Designing a minibinder for an aminoglycoside phosphotransferase domain

A phenylalanine on one of the target's helices offers its ring to a cluster of binder side chains. The target is an aminoglycoside phosphotransferase domain-containing protein from Aspergillaceae, and its partner is an 82-residue helical minibinder. Every structure and binding verdict here comes from computation, not experiment.

Target sequence: MEPMISPVSDPHSRDLEGDFPLDGRNLDSVTDEALAGFLESAPVLHKLGATKVVRLSRHLVMKGGGSVLPCEAETLNFVASKTGIRAPRVHRAFQVEDETQYFGTKGYIVMDFIAG

Starting binder: MPTEKELKEYKKIMRYSAVGYLDAVIKRMKEKGEDVSDLEKYVEILRKLDNGEEKNFSPEEAKFLREYAHKKILEFLEKNLQ

Predicted structure:
Amino acid sequence: MEPMISPVSDPHSRDLEGDFPLDGRNLDSVTDEALAGFLESAPVLHKLGATKVVRLSRHLVMKGGGSVLPCEAETLNFVASKTGIRAPRVHRAFQVEDETQYFGTKGYIVMDFIAG
Amino acid sequence: MPTEKELKEYKKIMRYSAVGYLDAVIKRMKEKGEDVSDLEKYVEILRKLDNGEEKNFSPEEAKFLREYAHKKILEFLEKNLQ
């Protein structure tokens, strides 16, 4: 009778507690390994080529893929801190080795969810 | 070409891309009469990355991305953005 798994969250929803993998958890308590795993299981907000943006919580998204490089997180941080342009704040960025990728890694950037 | 709906969706995706914000930076620098040629090259490389087009990189583009990302991105942008 009850769903075998939690219903797939509407990744654009803002109102449902418990719909996202980090609901009820502090980001600081989550390892890079666990975050990388969520690229495969969290609700997909956007997909462009091989890059995905997944919803981690009501407030956070993660952009991930083999073409996500450290320079993008650095650039976003620069824009947010130095230009007055309201870019999403980066909370975490890391790379995982992956020899199947063009650059030899998959990259991951955790940043603010932007409503609307 | 792209419909209004497709453009709207693309703009939402770009909220999570450095490209989406660097276009505003470039516009601001151009209005001040500043040279944006290196930044425009960087943005086009980032756009290819967003689109999964890295297999189309020349060795020159790959070298530029590596050098720009490692050491010069903050220096270049700070110098041109005050």
């Amino acid at each position: 009778m009850e769903p075998m798994i939690s219903p797939v969250s509407d990744p654009h929803s803002r109102d449902l507690e418990g719909d996202f993998p980090l609901d009820g958890r502090n980001l600081d308590s989550v390892t890079d390994e666990a975050l990388a795993g969520f690229l495969e299981s969290a609700p997909v907000l956007h997909k462009l080529g091989a890059t995905k943006v997944v919803r981690l919580s009501r407030h956070l998204v993660m952009k991930g893929g083999g073409s996500v490089l450290p320079c993008e997180a650095e650039t976003l941080n620069f824009v947010a801190s130095k230009t007055g342009i309201r870019a999403p704040r980066v909370h975490r960025a890391f790379q995982v080795e992956d020899e199947t990728q063009y650059f030899g890694t998959k990259g991951y950037i955790v940043m603010d969810f932007i409503a609307g | 070409m792209p419909t209004e709906k497709e453009l709207k969706e693309y703009k939402k995706i770009m909220r999570y891309s450095a490209v989406g914000y660097l276009d505003a930076v470039i516009k601001r620098m151009k209005e001040k009469g500043e040279d944006v040629s290196d930044l425009e090259k960087y943005v086009e490389i980032l756009r290819k990355l967003d689109n999964g087009e890295e297999k189309n990189f020349s060795p020159e583009e790959a070298k530029f991305l590596r050098e720009y990302a490692h050491k010069k991105i903050l220096e270049f942008l700070e110098k041109n953005l005050q």

That phenylalanine, target F78, meets binder helix 4. Binder Y16 on helix 1 lies against the target's strands, and binder Y21 on helix 2 occupies a hydrophobic patch. Swaps always name binder residues. Each variant is compared with the incumbent, the best design so far, initially the starting binder.

Problem: Choose one label for Y21F with A69V and E78A: beneficial, detrimental, or neutral?

Solution: Neutral, by prediction, so the incumbent stays. Binder F21 keeps the tyrosine's contacts with target L76, V79, I85, A87 and P88 and adds R86, suggesting that the hydroxyl is dispensable. On helix 4, V69 leaves target C71, while A78 still touches target F78.

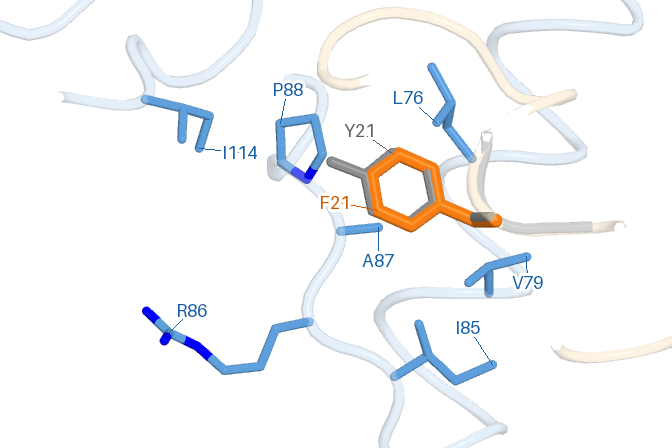
Y21F near target L76, I85 and P88, with the old side chain gray, the new one orange and target residues blue. Each close-up shows one of several predicted models, with close polar atoms joined by dashes; the text follows the consensus of the predictions, so the two can differ.

Problem: Weaker or stronger: the binder with L22N, A69L and E78Q?

Solution: Far weaker in the prediction, and it is discarded. The original residues touch target T75, C71 and F78 respectively, but the variant cannot be placed reliably, so no new contacts explain the result.

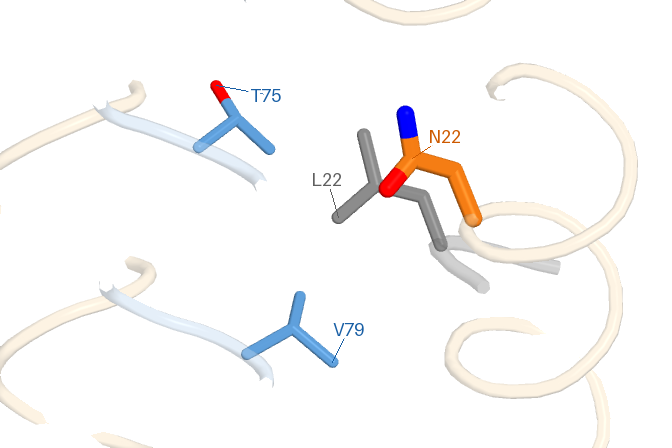
L22N beside target T75 and V79, with the variant laid onto the earlier design's pose.

Problem: Is binding enhanced by the variant with R28E, L49F and A69P?

Solution: No, predicted binding is diminished, and the incumbent stands. On helix 2, E28 loses the arginine's hydrogen bond to the target T83 backbone and its packing against I85. On helix 3, F49 adds target Y102 to the leucine's partners, S67 and F103. Binder P69 leaves target C71 and may distort helix 4.

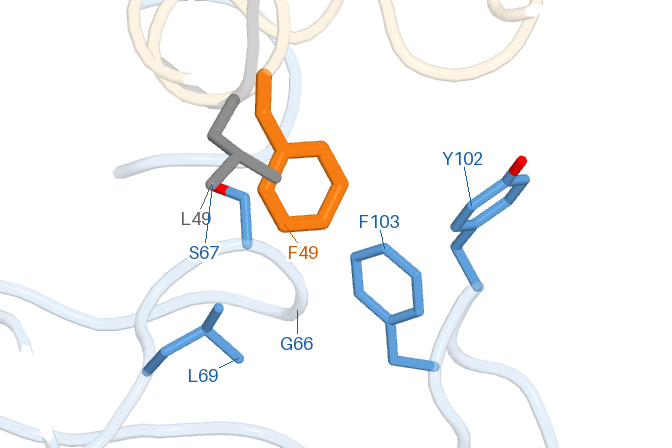
L49F among target S67, Y102 and F103.

Problem: Assume L22W, L49N and I73A are introduced. Is binding predicted to drop?

Solution: Yes, steeply, so none is kept. Binder N49 retains target S67 but loses F103, plausibly because a polar amide suits that ring poorly. Binder W22 gains no partner beyond target T75, and position 73 has no lasting contact before or after. Binder Y42 also loses target C71 and T75.

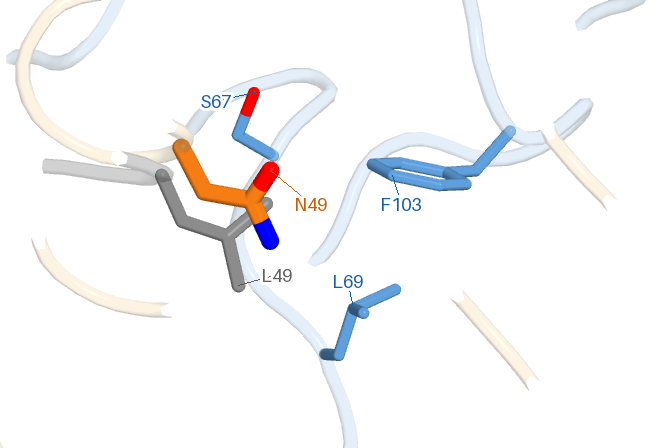
L49N beside target S67, L69 and F103.

Problem: Does the binder bind better with A18L, L46N and E54V?

Solution: No, worse as modelled, and the variant is dropped. On helix 2, L18 loses alanine's backbone hydrogen bond to target E72, perhaps through crowding. The binder's loop residue V54 keeps target Y102 but loses F103 and the hydrogen bond to S67. On helix 3, N46 gives up a faint contact with target C71.

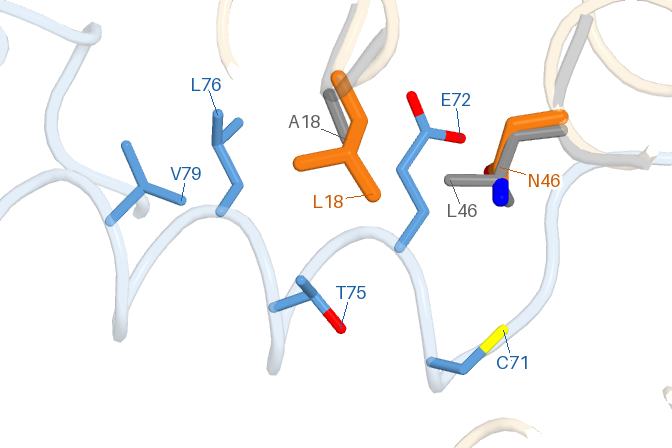
A18L and L46N near target C71, E72, T75 and L76.

Problem: If the incumbent acquires K12M, Y21F and I73K, which way does binding move?

Solution: Downward, the prediction says, so the incumbent remains. Binder M12 settles against target H46 and binder K73 hydrogen-bonds to target T75, but binder E9 and S17 lose their bonds to target H46 and E72. Y21F repeats its packing from the neutral variant, which casts suspicion on the other swaps.

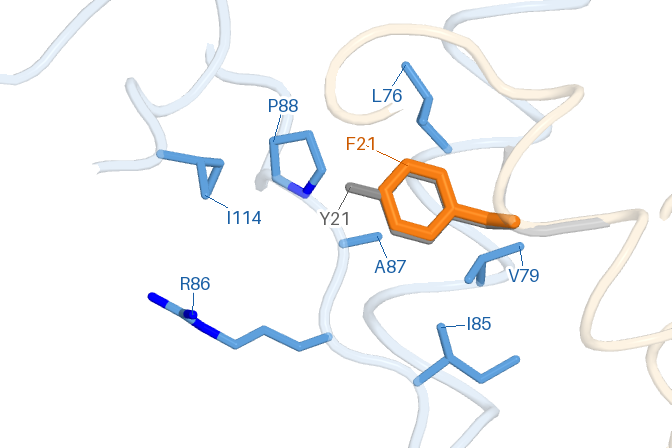
Y21F among target L76, V79, R86 and P88.

Problem: Which label fits Y10M with Y16L and L49M: beneficial, detrimental, or neutral?

Solution: Strongly detrimental, as computed, and nothing carries forward. Binder Y16 contacts target H46, V53, V61, M111 and I114 and hydrogen-bonds with K63 and the I114 backbone; leucine keeps only V53. Binder M10 loses a glancing contact with target L48, while binder M49 keeps its partners. Losing the ring may contribute, though its effect is not isolated.

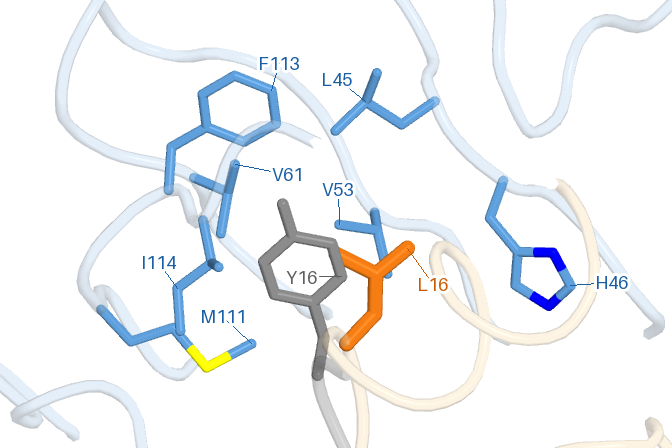
Y16L facing target H46, V53, V61, M111 and I114.

Problem: Weaker or stronger: the binder with L22F, R28P and L81P?

Solution: Neither, by prediction, so the incumbent holds. Binder F22 reaches target F78 as well as T75, and binder V25 gains target V79 and I85. This hydrophobic packing may offset the prolines, which abandon target T83 and I85 at position 28 and target F78 at position 81.

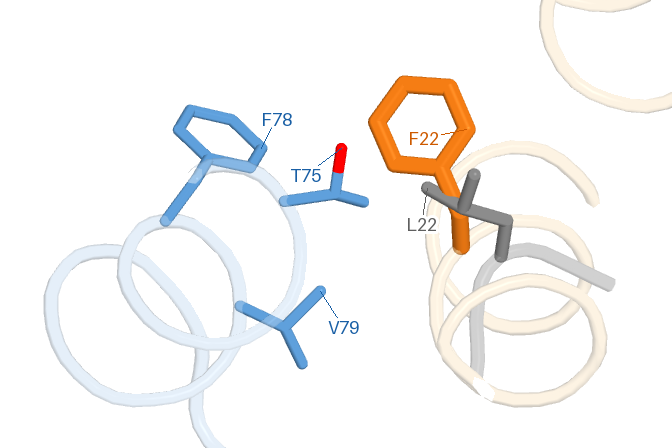
L22F beside target T75, F78 and V79.

Problem: Is binding enhanced by the variant with E9S, E54D and I73T?

Solution: No, it is predicted to diminish, and the swaps are dropped. On helix 1, S9 loses the hydrogen bond to target H46. Binder D54 keeps target S67 and F103 but loses Y102, so both shorter side chains may lack reach. Binder T73 only grazes target E74 and T75.

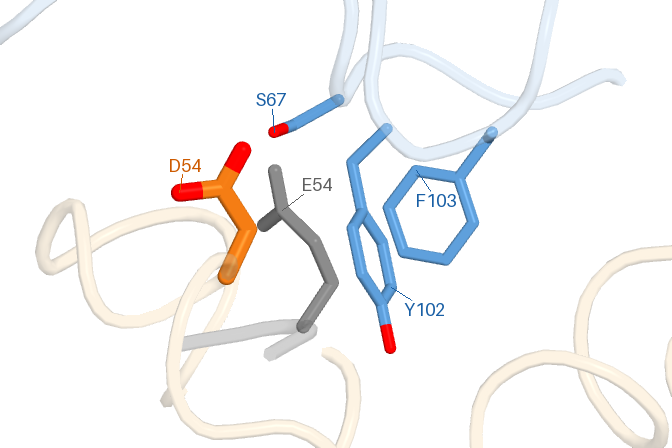
E54D near target S67, Y102 and F103.

Problem: Assume L49M, L74I and E78D are introduced. Is binding predicted to drop?

Solution: Yes, it is predicted to drop, leaving the incumbent in place. Binder M49 adds target L69, binder D78 gains a salt bridge to target K82, and binder I74 still meets target F78. Binder S17 loses its bond to target E72, but a neutral variant shares that loss, so the contacts offer little explanation.

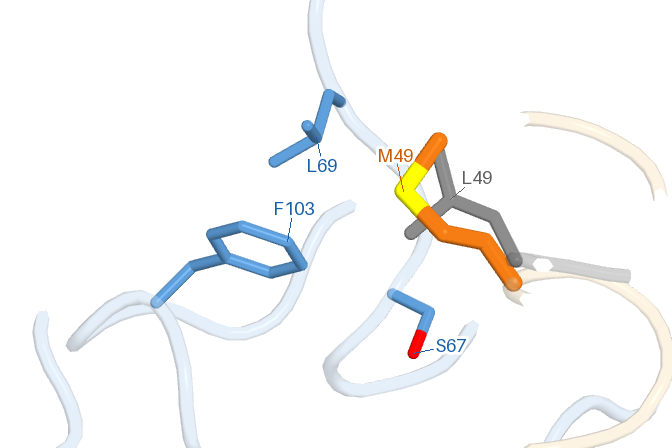
L49M beside target S67, L69 and F103.

Problem: Does the binder bind better with R15Q, Y16I and L77I?

Solution: Yes, better as modelled, and this variant becomes the incumbent. Binder Q15 releases target I114 and G116, binder I16 keeps only target H46 and V53, and binder I77 stays on target F78. Those contacts do not explain a gain. It may arise elsewhere, as binder V25 picks up target V79 and T83 and binder P59 meets target Y102. Evidently, losing the tyrosine can be tolerated.

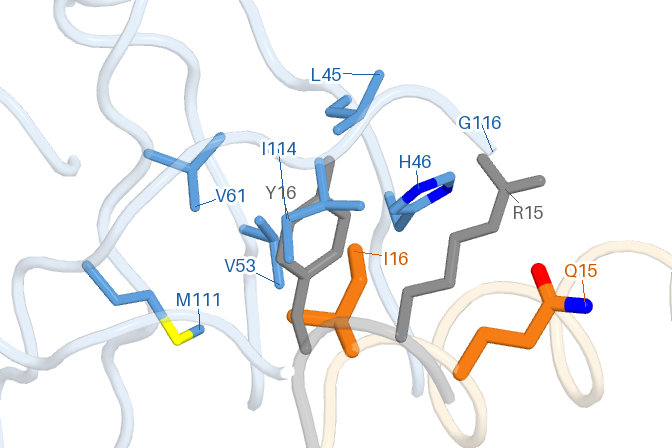
Y16I and R15Q near target H46, V53, I114 and G116.

Problem: If the incumbent acquires I16Y, E78K and N80H, which way does binding move?

Solution: Upward, by prediction, making this the new incumbent. The restored tyrosine regains target V61, M111 and I114, along with hydrogen bonds to K63 and the I114 backbone. Its long, polar-tipped ring plausibly fills this site better than isoleucine, though the swaps cannot be separated. Nearby, binder E6 and I13 gain target L48 and T51 respectively. Binder K78 still touches target F78, while binder H80 has no lasting partner.

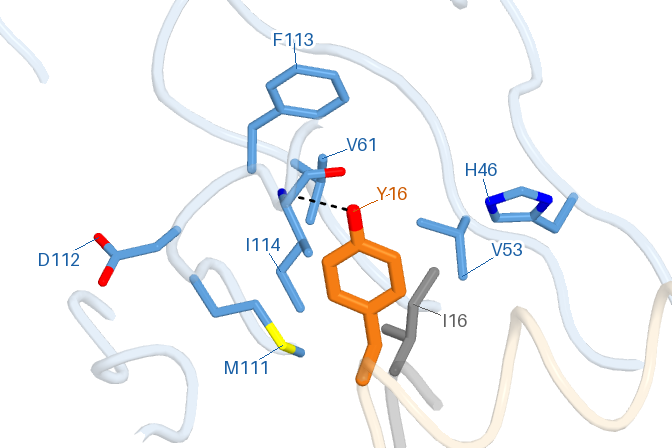
I16Y facing target H46, V53, V61, M111 and I114.

Problem: Choose one label for A24L with E67P and L74I: beneficial, detrimental, or neutral?

Solution: Severely detrimental in the prediction, so the incumbent stays. Binder L24 keeps alanine's partner, target I85. Binder P67 loses target C71, and binder I74 keeps target F78 but loses E74. Proline and beta-branched isoleucine may both unsettle helix 4. Helix 1 also loses contacts with target L48.

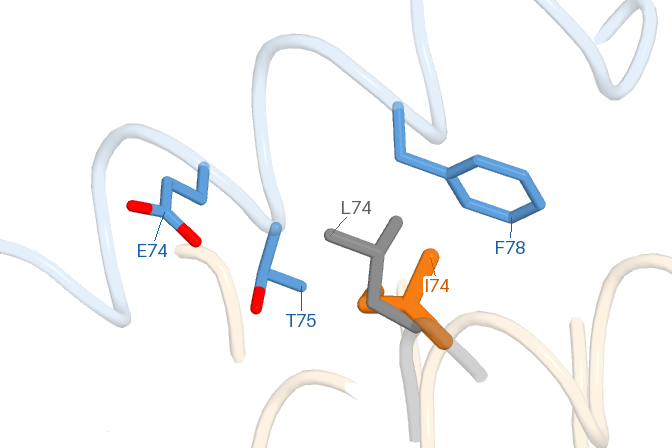
L74I beside target E74, T75 and F78.

Problem: Weaker or stronger: the binder with R28D, E67K and L81I?

Solution: Much weaker, as computed, and it is set aside. Binder D28 loses target T83 and I85, binder K67 loses target C71, and binder I81 merely brushes target F78. Aspartate cannot donate arginine's hydrogen bond, but the neutral variant with R28P also lacks it, so the negative charge or the helix 4 swaps may matter more.

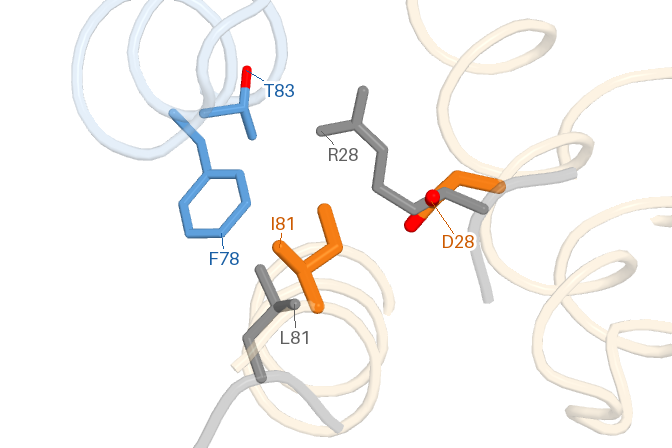
L81I and R28D near target F78 and T83, with the old binder laid onto the new pose.

Problem: Is binding enhanced by the variant with E9R, A18V and A62S?

Solution: No, predicted binding is greatly diminished, and the incumbent stands. Binder R9 loses target H46 and the hydrogen bond to the K47 backbone. Binder V18 touches target E72 but, like leucine earlier, forfeits the backbone bond, again suggesting limited room. On helix 4, polar S62 trades packing against target F103 for a faint touch of Y102.

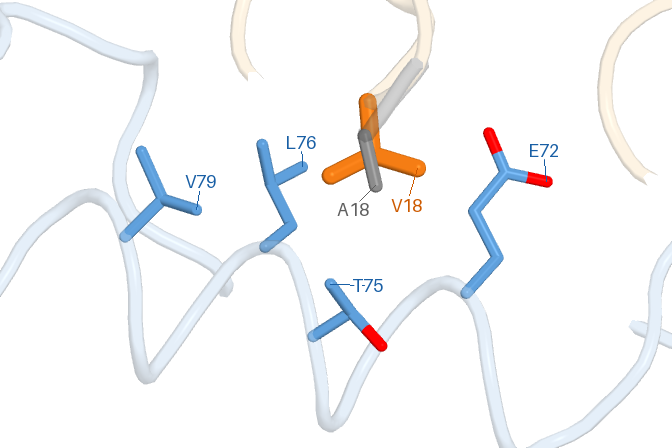
A18V among target E72, T75 and L76.

Problem: Assume Y16S, Y21R and V25I are introduced. Is binding predicted to drop?

Solution: Yes, sharply, and the swaps are rejected. Binder S16 keeps only its backbone bond to target K63. Binder R21 loses target I85 and A87, and binder I25 trades target I85 for T83. Serine is probably too small for its site, and charged arginine ill suited to a hydrophobic patch.

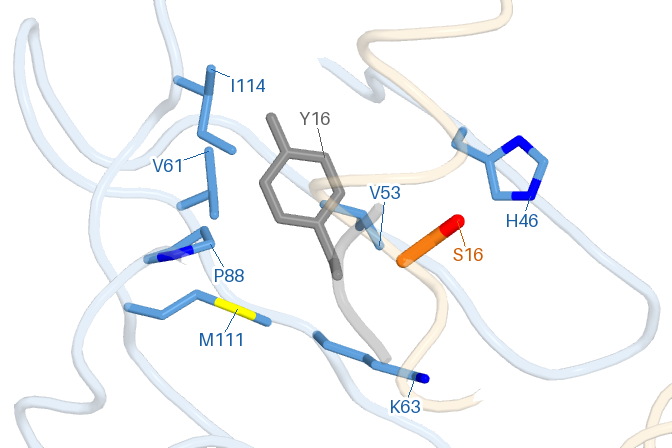
Y16S near target H46, V53, K63 and I114.

The best design carries R15Q, L77I, E78K and N80H, with Y16 restored, and is predicted to bind far better than the start.

Final binder: MPTEKELKEYKKIMQYSAVGYLDAVIKRMKEKGEDVSDLEKYVEILRKLDNGEEKNFSPEEAKFLREYAHKKILEFIKKHLQ

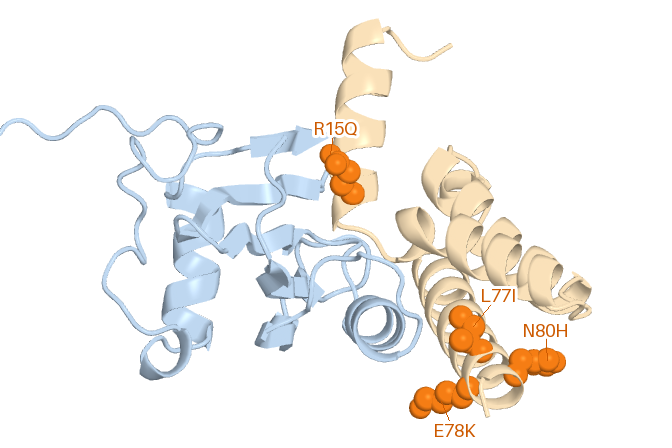
The final complex, with the target pale blue, the binder pale orange and side chains that differ from the start as orange spheres.

Because the swaps come in groups, preferences at single positions are inferences. The predictions favor tyrosine at binder position 16 against the target's strands, although isoleucine can serve, and an aromatic ring at 21 against target L76, I85 and P88. They favor small alanine at 18 beside target E72, and glutamate's reach at 9 and 54. Around target F78, they favor the aliphatic surfaces of binder L74, I77, K78 and L81.

The same predictions argue against serine or leucine at binder position 16, bulk at 18, arginine at 21, acids at 28, proline at 67 or 69, and isoleucine at 74. Every variant that replaces binder L49 or I73 is also predicted to bind more weakly.